This site asks a binder to do two jobs at once. The target is an acetyl esterase/lipase from Actinomycetes, and the chosen surface joins two helices to nearby loops. Part of it is greasy, with an exposed tryptophan, a methionine, a leucine and several small nonpolar side chains. Around that patch sit acidic and basic groups. A binder has to cover the greasy part with side chains of suitable size and meet the charges with suitable partners.

Both the interfaces and the binding outcomes described here come from computation on modelled complexes; none was measured in a laboratory.

Target sequence: MPSWQSEAVATMYRAWTEELNNPDPSRQEPRETNDHWGDLTAEPREVDYLEREIDGAAVLWVEPRNARKDDVLLYIHGGGFVGGSLYTHRKLVGHLAKTAGIRALLVSYPHTPEHQHPAQLTATSAAYEWLLDGGVEAQHVVFGADSAAATLALATALRARDDRRAMPAAIYLISPWVDMTVSNASYELNAGRDAYFYQDVVKGLAAMYLGSTDPRDPLASPAFADLAGLPPTYIQVGGDETLLDDARNLALRAEQAGVQVALDVFPGQQHTFQMAAGRAPEADDAIRRFAAWVEPLLPAAPGIEIPR

Starting binder sequence, 70 residues: MKLKIDENMTEKEIKEEIYKFLKYIYREFKIKVFLLFDTDNSSEDENEKAAKLFKEMDKIIEKIEKELEE

Co-folded model of the target and the binder:
Amino acid sequence: MPSWQSEAVATMYRAWTEELNNPDPSRQEPRETNDHWGDLTAEPREVDYLEREIDGAAVLWVEPRNARKDDVLLYIHGGGFVGGSLYTHRKLVGHLAKTAGIRALLVSYPHTPEHQHPAQLTATSAAYEWLLDGGVEAQHVVFGADSAAATLALATALRARDDRRAMPAAIYLISPWVDMTVSNASYELNAGRDAYFYQDVVKGLAAMYLGSTDPRDPLASPAFADLAGLPPTYIQVGGDETLLDDARNLALRAEQAGVQVALDVFPGQQHTFQMAAGRAPEADDAIRRFAAWVEPLLPAAPGIEIPR
Amino acid sequence: MKLKIDENMTEKEIKEEIYKFLKYIYREFKIKVFLLFDTDNSSEDENEKAAKLFKEMDKIIEKIEKELEE
């Protein structure tokens, strides 16, 4: 049985869905509703936030006070490509960074409908290059992403692989949306269980993102990519999500390609339920699992990497 | 949301409007309580009381809904 806090997350998502379907001309705009996504998250304690710019675009360093400085979680926020921000995700990323004992760089990208694939991938690739150019070693970088941004995290890694660039140490994906055909069976099988992502809404988001791009293009839909050579990958998904099969199919294809992959399905949980960090026990548990999983994948404590 | 009742409605229509309004109020209350709870600031005892409260309120809402189907 989900905690009452996880049930409240579903209740909030249903309220947001109701508002998005409200025919009243004075209804709250979709982007304005999405801006409140961060309300689910409790403020993480002892975390500092430092704004910087990459090519004129704002990014946010998220720095727990005793974090190891050499390790970086490069986090790309979700929001259906249409929304989300440094604001909506700063607290979630604070919980991720603090629990893992590392700092994070939280990045955004141009949104739909004004900007389409591959503008978003160009922005996230630039952020990864900026870290490496700044002297961060790729083996100290973990990609993190939720929802639509899972496509961007995977596509950034695929582009780096194909360009023979340094690969990050690991990839962490929350509720990945990676198949822009929007046709997997869980859209129907979990209809009515998912409080937020209905198939018709997701089809609309995909159309805005793709423009004229083939929905099976491997950088627009990593579900169709050759995944060989990707770093260790950890996938978390709620059992009630319409995206359940995006996550399951991704894990299966990664395993078949020889990628070290783990998948956790959380019974009774909603899309990106980790946003309830600091309030819901299931969100906190998922974050602790990430921290435990990533720890052995990063280089040892600072004194071990003495240069010759 | 507004409670919409007028003198031309049947008894069944009035009950349905009152039920919709009750569900709305309960939803808003649960969300408000969720936003006030924080794993650092809420005791296990307070969490157990909230869990019990919402379980009982869910039962009440379900009972009212079943009665409206009659």

The starting design is the first template. Its first helix lies over the greasy patch: binder Phe34 reaches target Trp4, Gln5, Ala8, Val9, Met12, Leu40, Ala276 and Arg279. Binder Arg27 forms a salt bridge with target Glu18. The loop after this helix meets target Arg45, Gly278 and Arg279, and the second helix sends Asn47, Ala50 and Phe54 toward Trp4.

## Variant 1: K30R and D40M

Judged against the template, the K30R and D40M variant's predicted hold on the target is neither firmer nor looser, so the template stays. In helix 1, binder Lys30 rests on target Ala8; Arg30 keeps that contact, adds Thr11 and forms a salt bridge with Glu7. In the loop, Asp40 has a salt bridge with target Arg45, and Met40 keeps only the packing. One charge pair appears as another disappears, which may be why the two swaps together come out level.

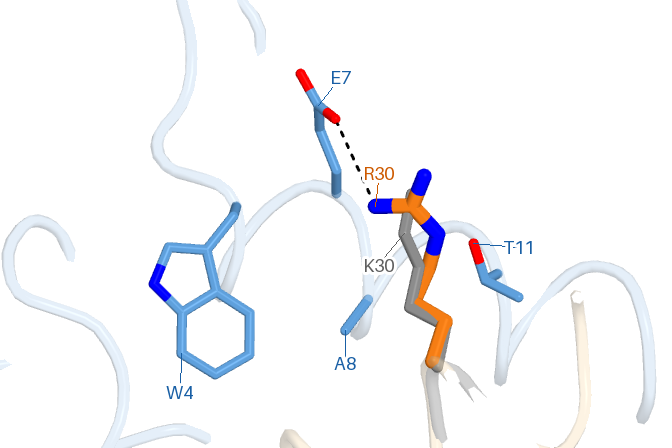
Close-up of K30R, with the old side chain in gray, the new one in orange and target residues Trp4, Glu7, Ala8 and Thr11 in blue. Throughout, dashed lines are the polar contacts of just the one model drawn; the text counts only contacts that most of the models share.

## Variant 2: I31M and F34W

It is through I31M and F34W that the binder is modified, and its predicted affinity for the target falls steeply. The template is kept. Both positions are in helix 1, where Ile31 packs against target Thr11 and Met12 and Phe34 covers the broad greasy patch. The model does not settle on a trustworthy placement for this variant, so its new contacts cannot be read. Tryptophan is bulkier than phenylalanine and may be too large here, but the swaps came together and the blame cannot be divided.

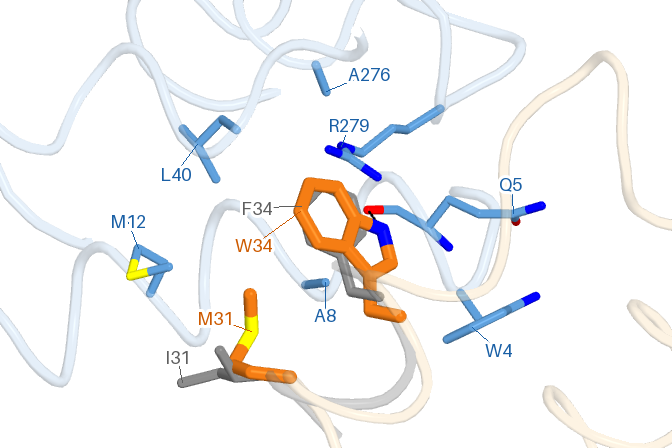
Close-up of F34W and I31M with target residues Trp4, Gln5, Ala8, Met12, Leu40, Ala276 and Arg279.

## Variant 3: N47Q and F54N

The N47Q and F54N variant of this binder is predicted to be a weaker binder than the template, which remains in place. Both swaps are in helix 2. Asn47 hydrogen-bonds to target Trp4 and Gln5; the longer Gln47 keeps only the bond to Gln5. Phe54 and its replacement Asn54 both touch Trp4, but asparagine is smaller and polar, so it probably offers that aromatic ring a poorer partner. New polar contacts elsewhere, including a salt bridge from binder Lys23 to target Glu18, do not make up the difference.

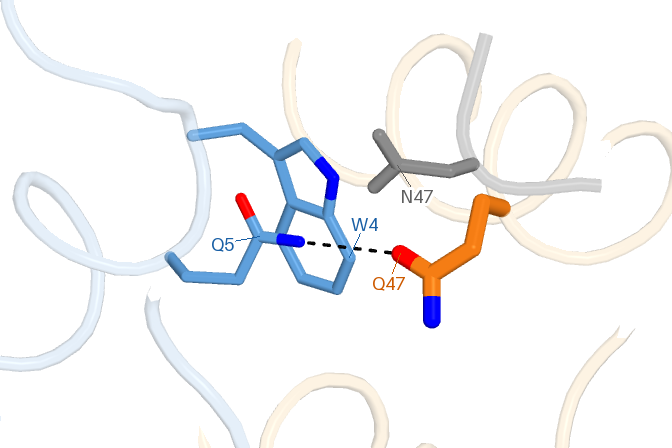
Close-up of N47Q with target residues Trp4 and Gln5.

## Variant 4: F34L and T39I

Annotation for the binder: F34L and T39I are predicted to make it bind the target better, and this variant becomes the template. Leu34 still packs on target Gln5, Ala8, Val9, Leu40 and Arg279, but gives up Trp4, Met12 and Ala276. In the loop, Thr39 loses its side-chain hydrogen bond to the backbone of Gly278. Ile39 keeps the backbone pairing there and extends its packing to Ala280 and Pro281. Added nonpolar contact from Ile39 is a likely contributor, though the pair does not show how much each swap gives.

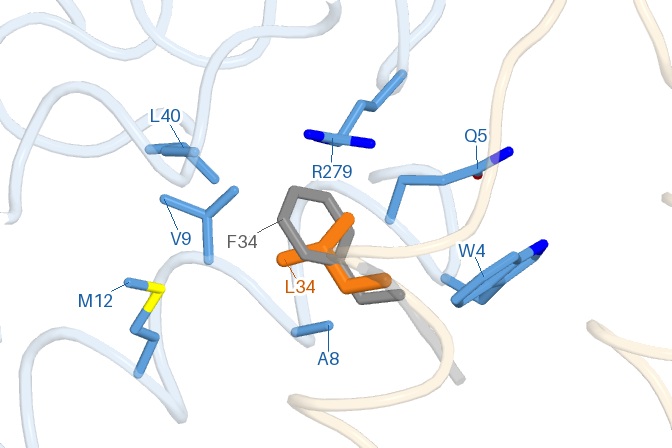
Close-up of F34L with target residues Trp4, Gln5, Ala8, Val9, Met12, Leu40 and Arg279.

## Variant 5: L36M and A51L

Judged against the new template, the L36M and A51L variant's predicted hold on the target is looser, and the template does not change. Binder residue 36, at the end of helix 1, only grazes target Arg279 as either leucine or methionine. Residue 51, in helix 2, packs on Trp4 as either alanine or leucine. The variant even sheds the unfavorable closeness of binder Asp58 to target Glu7, two like charges. The listed contacts therefore do not explain the loss.

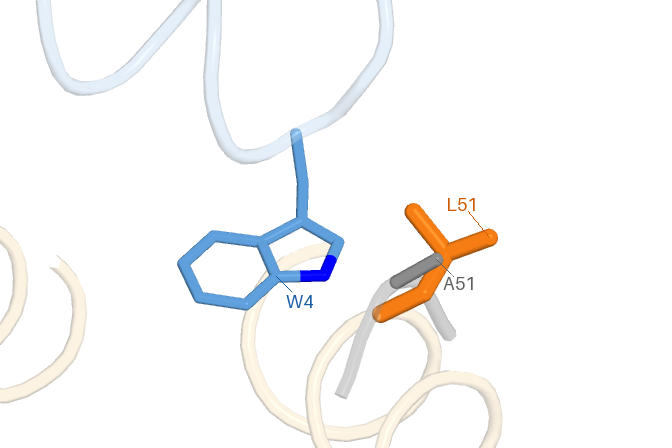
Close-up of A51L with target residue Trp4.

## Variant 6: L34V and D40Y

It is through L34V and D40Y that the binder is modified, and its predicted affinity for the target drops a long way. The template stands. Leu34 fills the greasy patch between target Gln5, Ala8, Val9, Leu40 and Arg279, while Asp40 holds Arg45 through a salt bridge. The variant's interface is not modelled with confidence, so no replacement contacts can be described. Valine is smaller than leucine and tyrosine lacks aspartate's negative charge; either change could plausibly hurt.

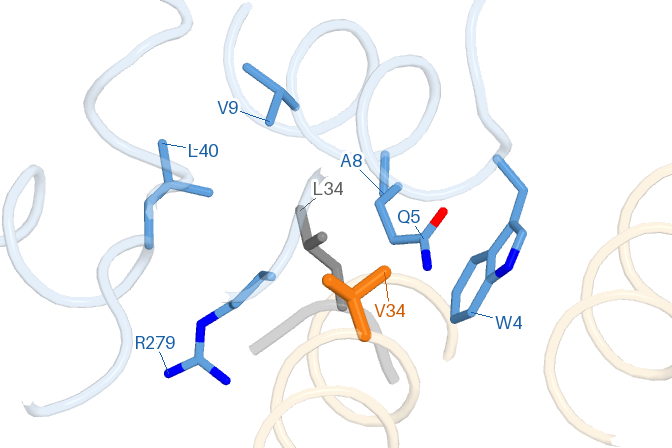
Close-up of L34V with target residues Trp4, Gln5, Ala8, Val9, Leu40 and Arg279.

## Variant 7: L36G and A51V

The L36G and A51V variant of this binder is predicted to be weaker than the template, which is retained. Gly36 has no side chain beyond a hydrogen, yet its slight contact with target Arg279 persists. Val51 touches Trp4 as Ala51 does, and the like-charge approach of binder Asp58 to target Glu7 again disappears. Once more the contacts give no clear reason. Glycine does tend to loosen a helix, so the cause may lie within the binder.

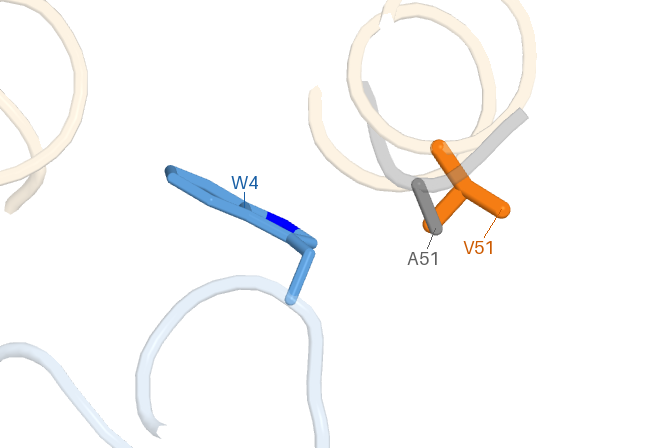
Close-up of A51V with target residue Trp4.

## Variant 8: V33T and A50Y

Annotation for the binder: V33T and A50Y are predicted to make it bind the target better, and the template is now this variant. Both positions face target Trp4, residue 33 from helix 1 and residue 50 from helix 2, and both still pack on it after the swaps. Tyr50 is much larger than alanine and brings an aromatic ring to the tryptophan, a plausible source of the gain. Thr33 is similar in size to valine but more polar, and its own share is unknown.

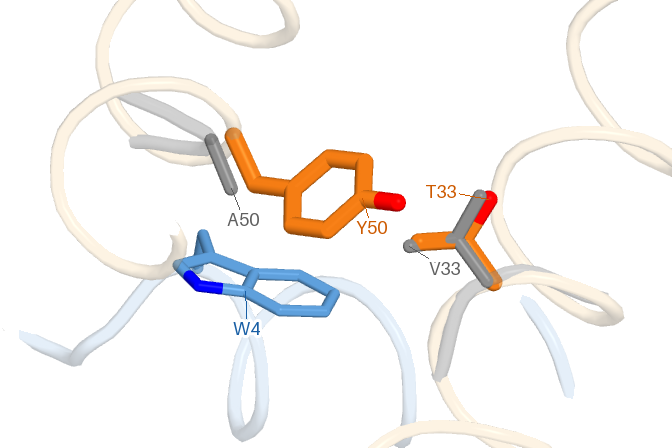
Close-up of V33T and A50Y with target residue Trp4.

## Variant 9: L35A and N47D

Judged against the template, the L35A and N47D variant's predicted hold on the target is far looser, so the template is unchanged. In helix 1, Leu35 packs on target Met12 and Leu40, and its backbone hydrogen-bonds to Arg279. Ala35 keeps the backbone bond but loses both greasy contacts, and neighboring Leu34 also loses Leu40. Asp47 still hydrogen-bonds to Trp4 and Gln5. The contacts point toward the shortened side chain at 35 as the likelier problem.

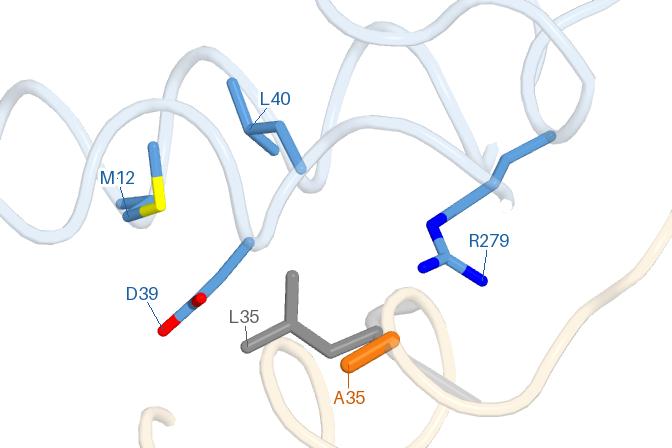
Close-up of L35A with target residues Met12, Asp39, Leu40 and Arg279.

## Variant 10: L34P and L35E

It is through L34P and L35E that the binder is modified, and its predicted affinity for the target falls heavily. The template carries on. These neighbors supply much of helix 1's nonpolar contact, Leu34 across Gln5, Ala8, Val9, Leu40 and Arg279, and Leu35 on Met12 and Leu40. No reliable placement emerges for the variant. Proline commonly disrupts helices, and glutamate puts a charge where a greasy side chain had been, so both swaps are plausible culprits.

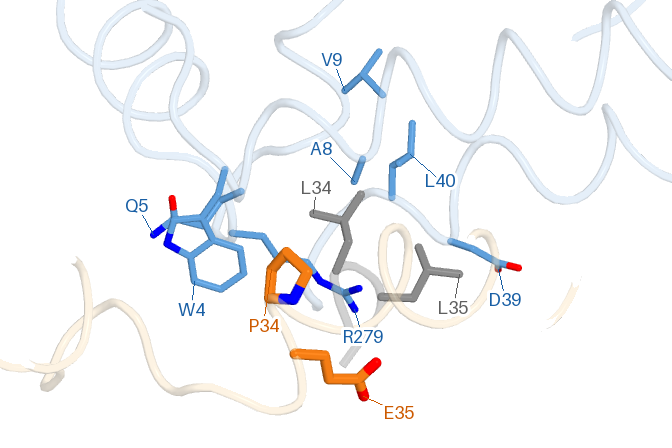
Close-up of L34P and L35E with target residues Trp4, Gln5, Ala8, Val9, Asp39, Leu40 and Arg279.

## Variant 11: N8D and N47D

The N8D and N47D variant of this binder is predicted to be no different from the template in binding, and the template is kept. Residue 8, in a loop, has no steady contact with the target before or after the swap. Asp47 preserves the hydrogen bonds to target Trp4 and Gln5. The level result suggests that aspartate is tolerated at 47, which strengthens the suspicion that L35A caused most of the loss in variant 9.

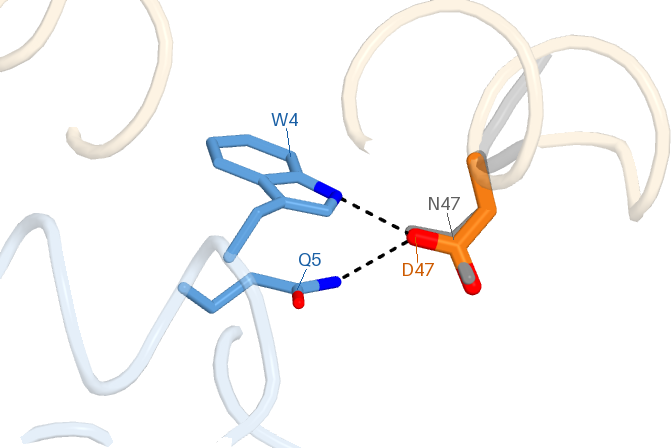
Close-up of N47D with target residues Trp4 and Gln5.

## Variant 12: T33L and D58E

Annotation for the binder: T33L and D58E are predicted to make it bind the target worse, and the template remains. Leu33 packs on target Trp4, as Thr33 does. In helix 2, Glu58 keeps the negative charge that sits uncomfortably near target Glu7, while binder Lys30 gains packing on Glu7. More greasy bulk at 33 brings no predicted benefit here, but the contacts do not reveal why the pair loses ground.

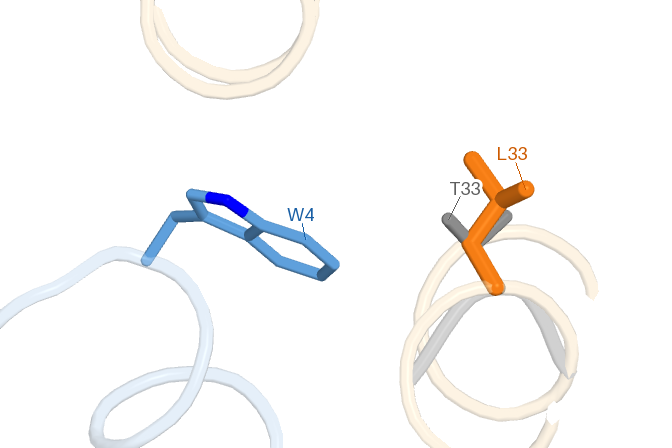
Close-up of T33L with target residue Trp4.

## Variant 13: L34V and N41Y

Judged against the template, the L34V and N41Y variant's predicted hold on the target is much looser, and the template is not replaced. Val34 gains Trp4 and a backbone hydrogen bond to Arg279 but loses Val9 and Leu40. Asn41 gives up its hydrogen bond to Arg45; Tyr41 instead packs on Arg279, Ala280, Pro281 and Asp284 and hydrogen-bonds to Asp284. Phe37 also lets go of Trp4 and Gln5. New contacts do not offset the change, perhaps because the smaller valine covers the greasy patch less well.

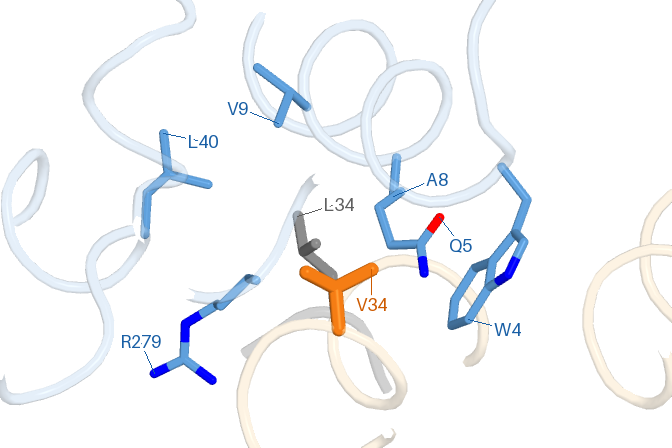
Close-up of L34V with target residues Trp4, Gln5, Ala8, Val9, Leu40 and Arg279.

## Variant 14: K30W and A51V

It is through K30W and A51V that the binder is modified, and its predicted affinity for the target falls sharply. The template holds its place. Lys30 packs on target Ala8 and Thr11; Trp30 abandons both for Trp4. The swap also removes a positive charge from a neighborhood containing target Glu7, a likely disadvantage. Residue 51 makes only marginal contact with Trp4 as alanine or valine.

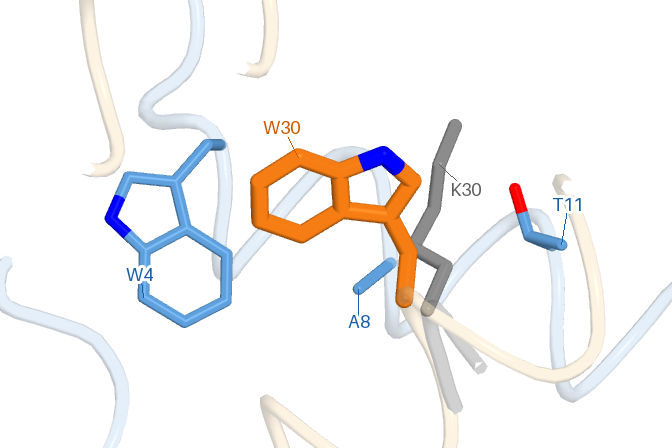
Close-up of K30W with target residues Trp4, Ala8 and Thr11.

## Variant 15: L34I and Y50A

The L34I and Y50A variant of this binder is predicted to be weaker than the template, which stays. Ile34 matches leucine in size but not in shape: it gains Trp4 and loses Val9 and Leu40. Ala50 still touches Trp4, but without tyrosine's aromatic ring. Either loss could contribute, and the pair does not separate them.

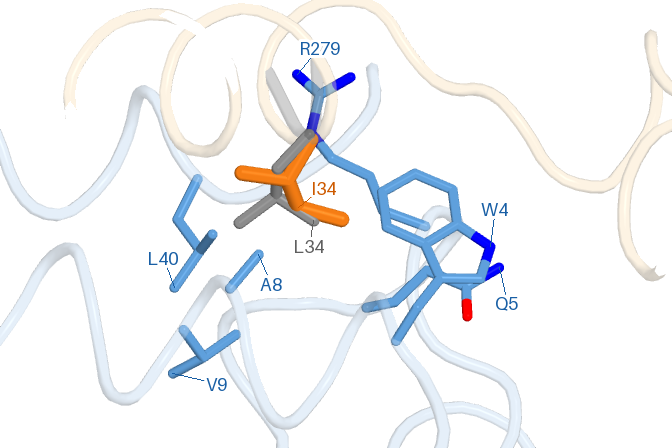
Close-up of L34I with target residues Trp4, Gln5, Ala8, Val9, Leu40 and Arg279.

## Variant 16: L34H and F54W

Annotation for the binder: L34H and F54W are predicted to make it bind the target much worse, and the template is again unchanged. Leu34 lies on the greasy patch, and Phe54 packs on target Trp4. The model gives no dependable view of the new interface. Histidine is more polar than leucine and probably suits that patch poorly; the effect of the larger aromatic at 54 cannot be singled out.

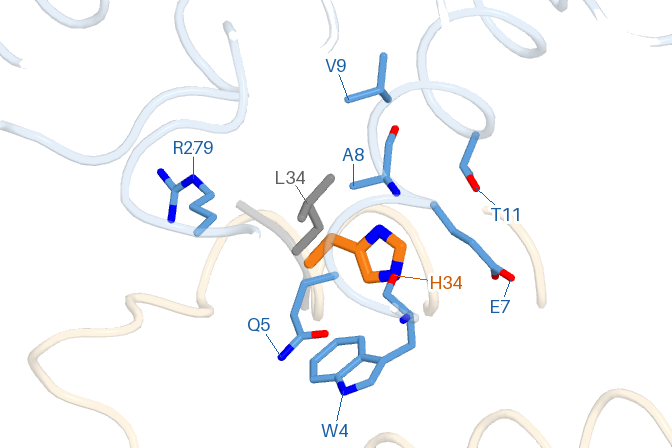
Close-up of L34H with target residues Trp4, Gln5, Glu7, Ala8, Val9, Thr11 and Arg279.

## What this target wants from a binder

The best design overall is the variant 8 template, which carries F34L, T39I, V33T and A50Y, and is predicted to bind better than the starting design.

Final binder sequence: MKLKIDENMTEKEIKEEIYKFLKYIYREFKIKTLLLFDIDNSSEDENEKYAKLFKEMDKIIEKIEKELEE

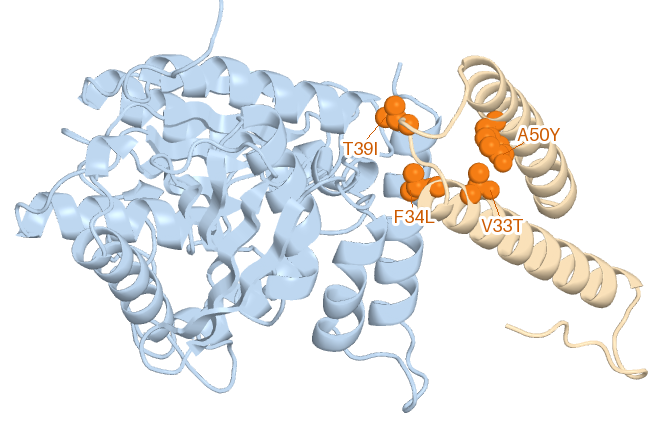
The whole final complex, with the target in pale blue, the binder in pale orange and the side chains that differ from the start as orange spheres.

The predictions favor leucine at binder 34, against target Gln5, Ala8, Val9, Leu40 and Arg279. Every departure from it fared worse, whether to valine, isoleucine, proline or histidine, though always alongside another swap. Leucine also looks valuable at 35, over Met12 and Leu40; alanine and glutamate there both accompanied large losses.

Around Trp4, the favored set is threonine at 33, tyrosine at 50 and phenylalanine at 54, with the individual shares unresolved. At 47, asparagine or aspartate appears to serve, while glutamine came with a loss. Isoleucine at 39 suits the loop around Gly278 to Pro281, on the evidence of one paired gain.

For charge, the predictions favor a basic residue at 30, near Glu7, where arginine was tolerated and tryptophan was not. Asp40 can pair with Arg45, yet losing that salt bridge alongside K30R cost nothing overall. The swaps to avoid are polar, helix-breaking or poorly fitting side chains at 34, and a shortened or charged one at 35.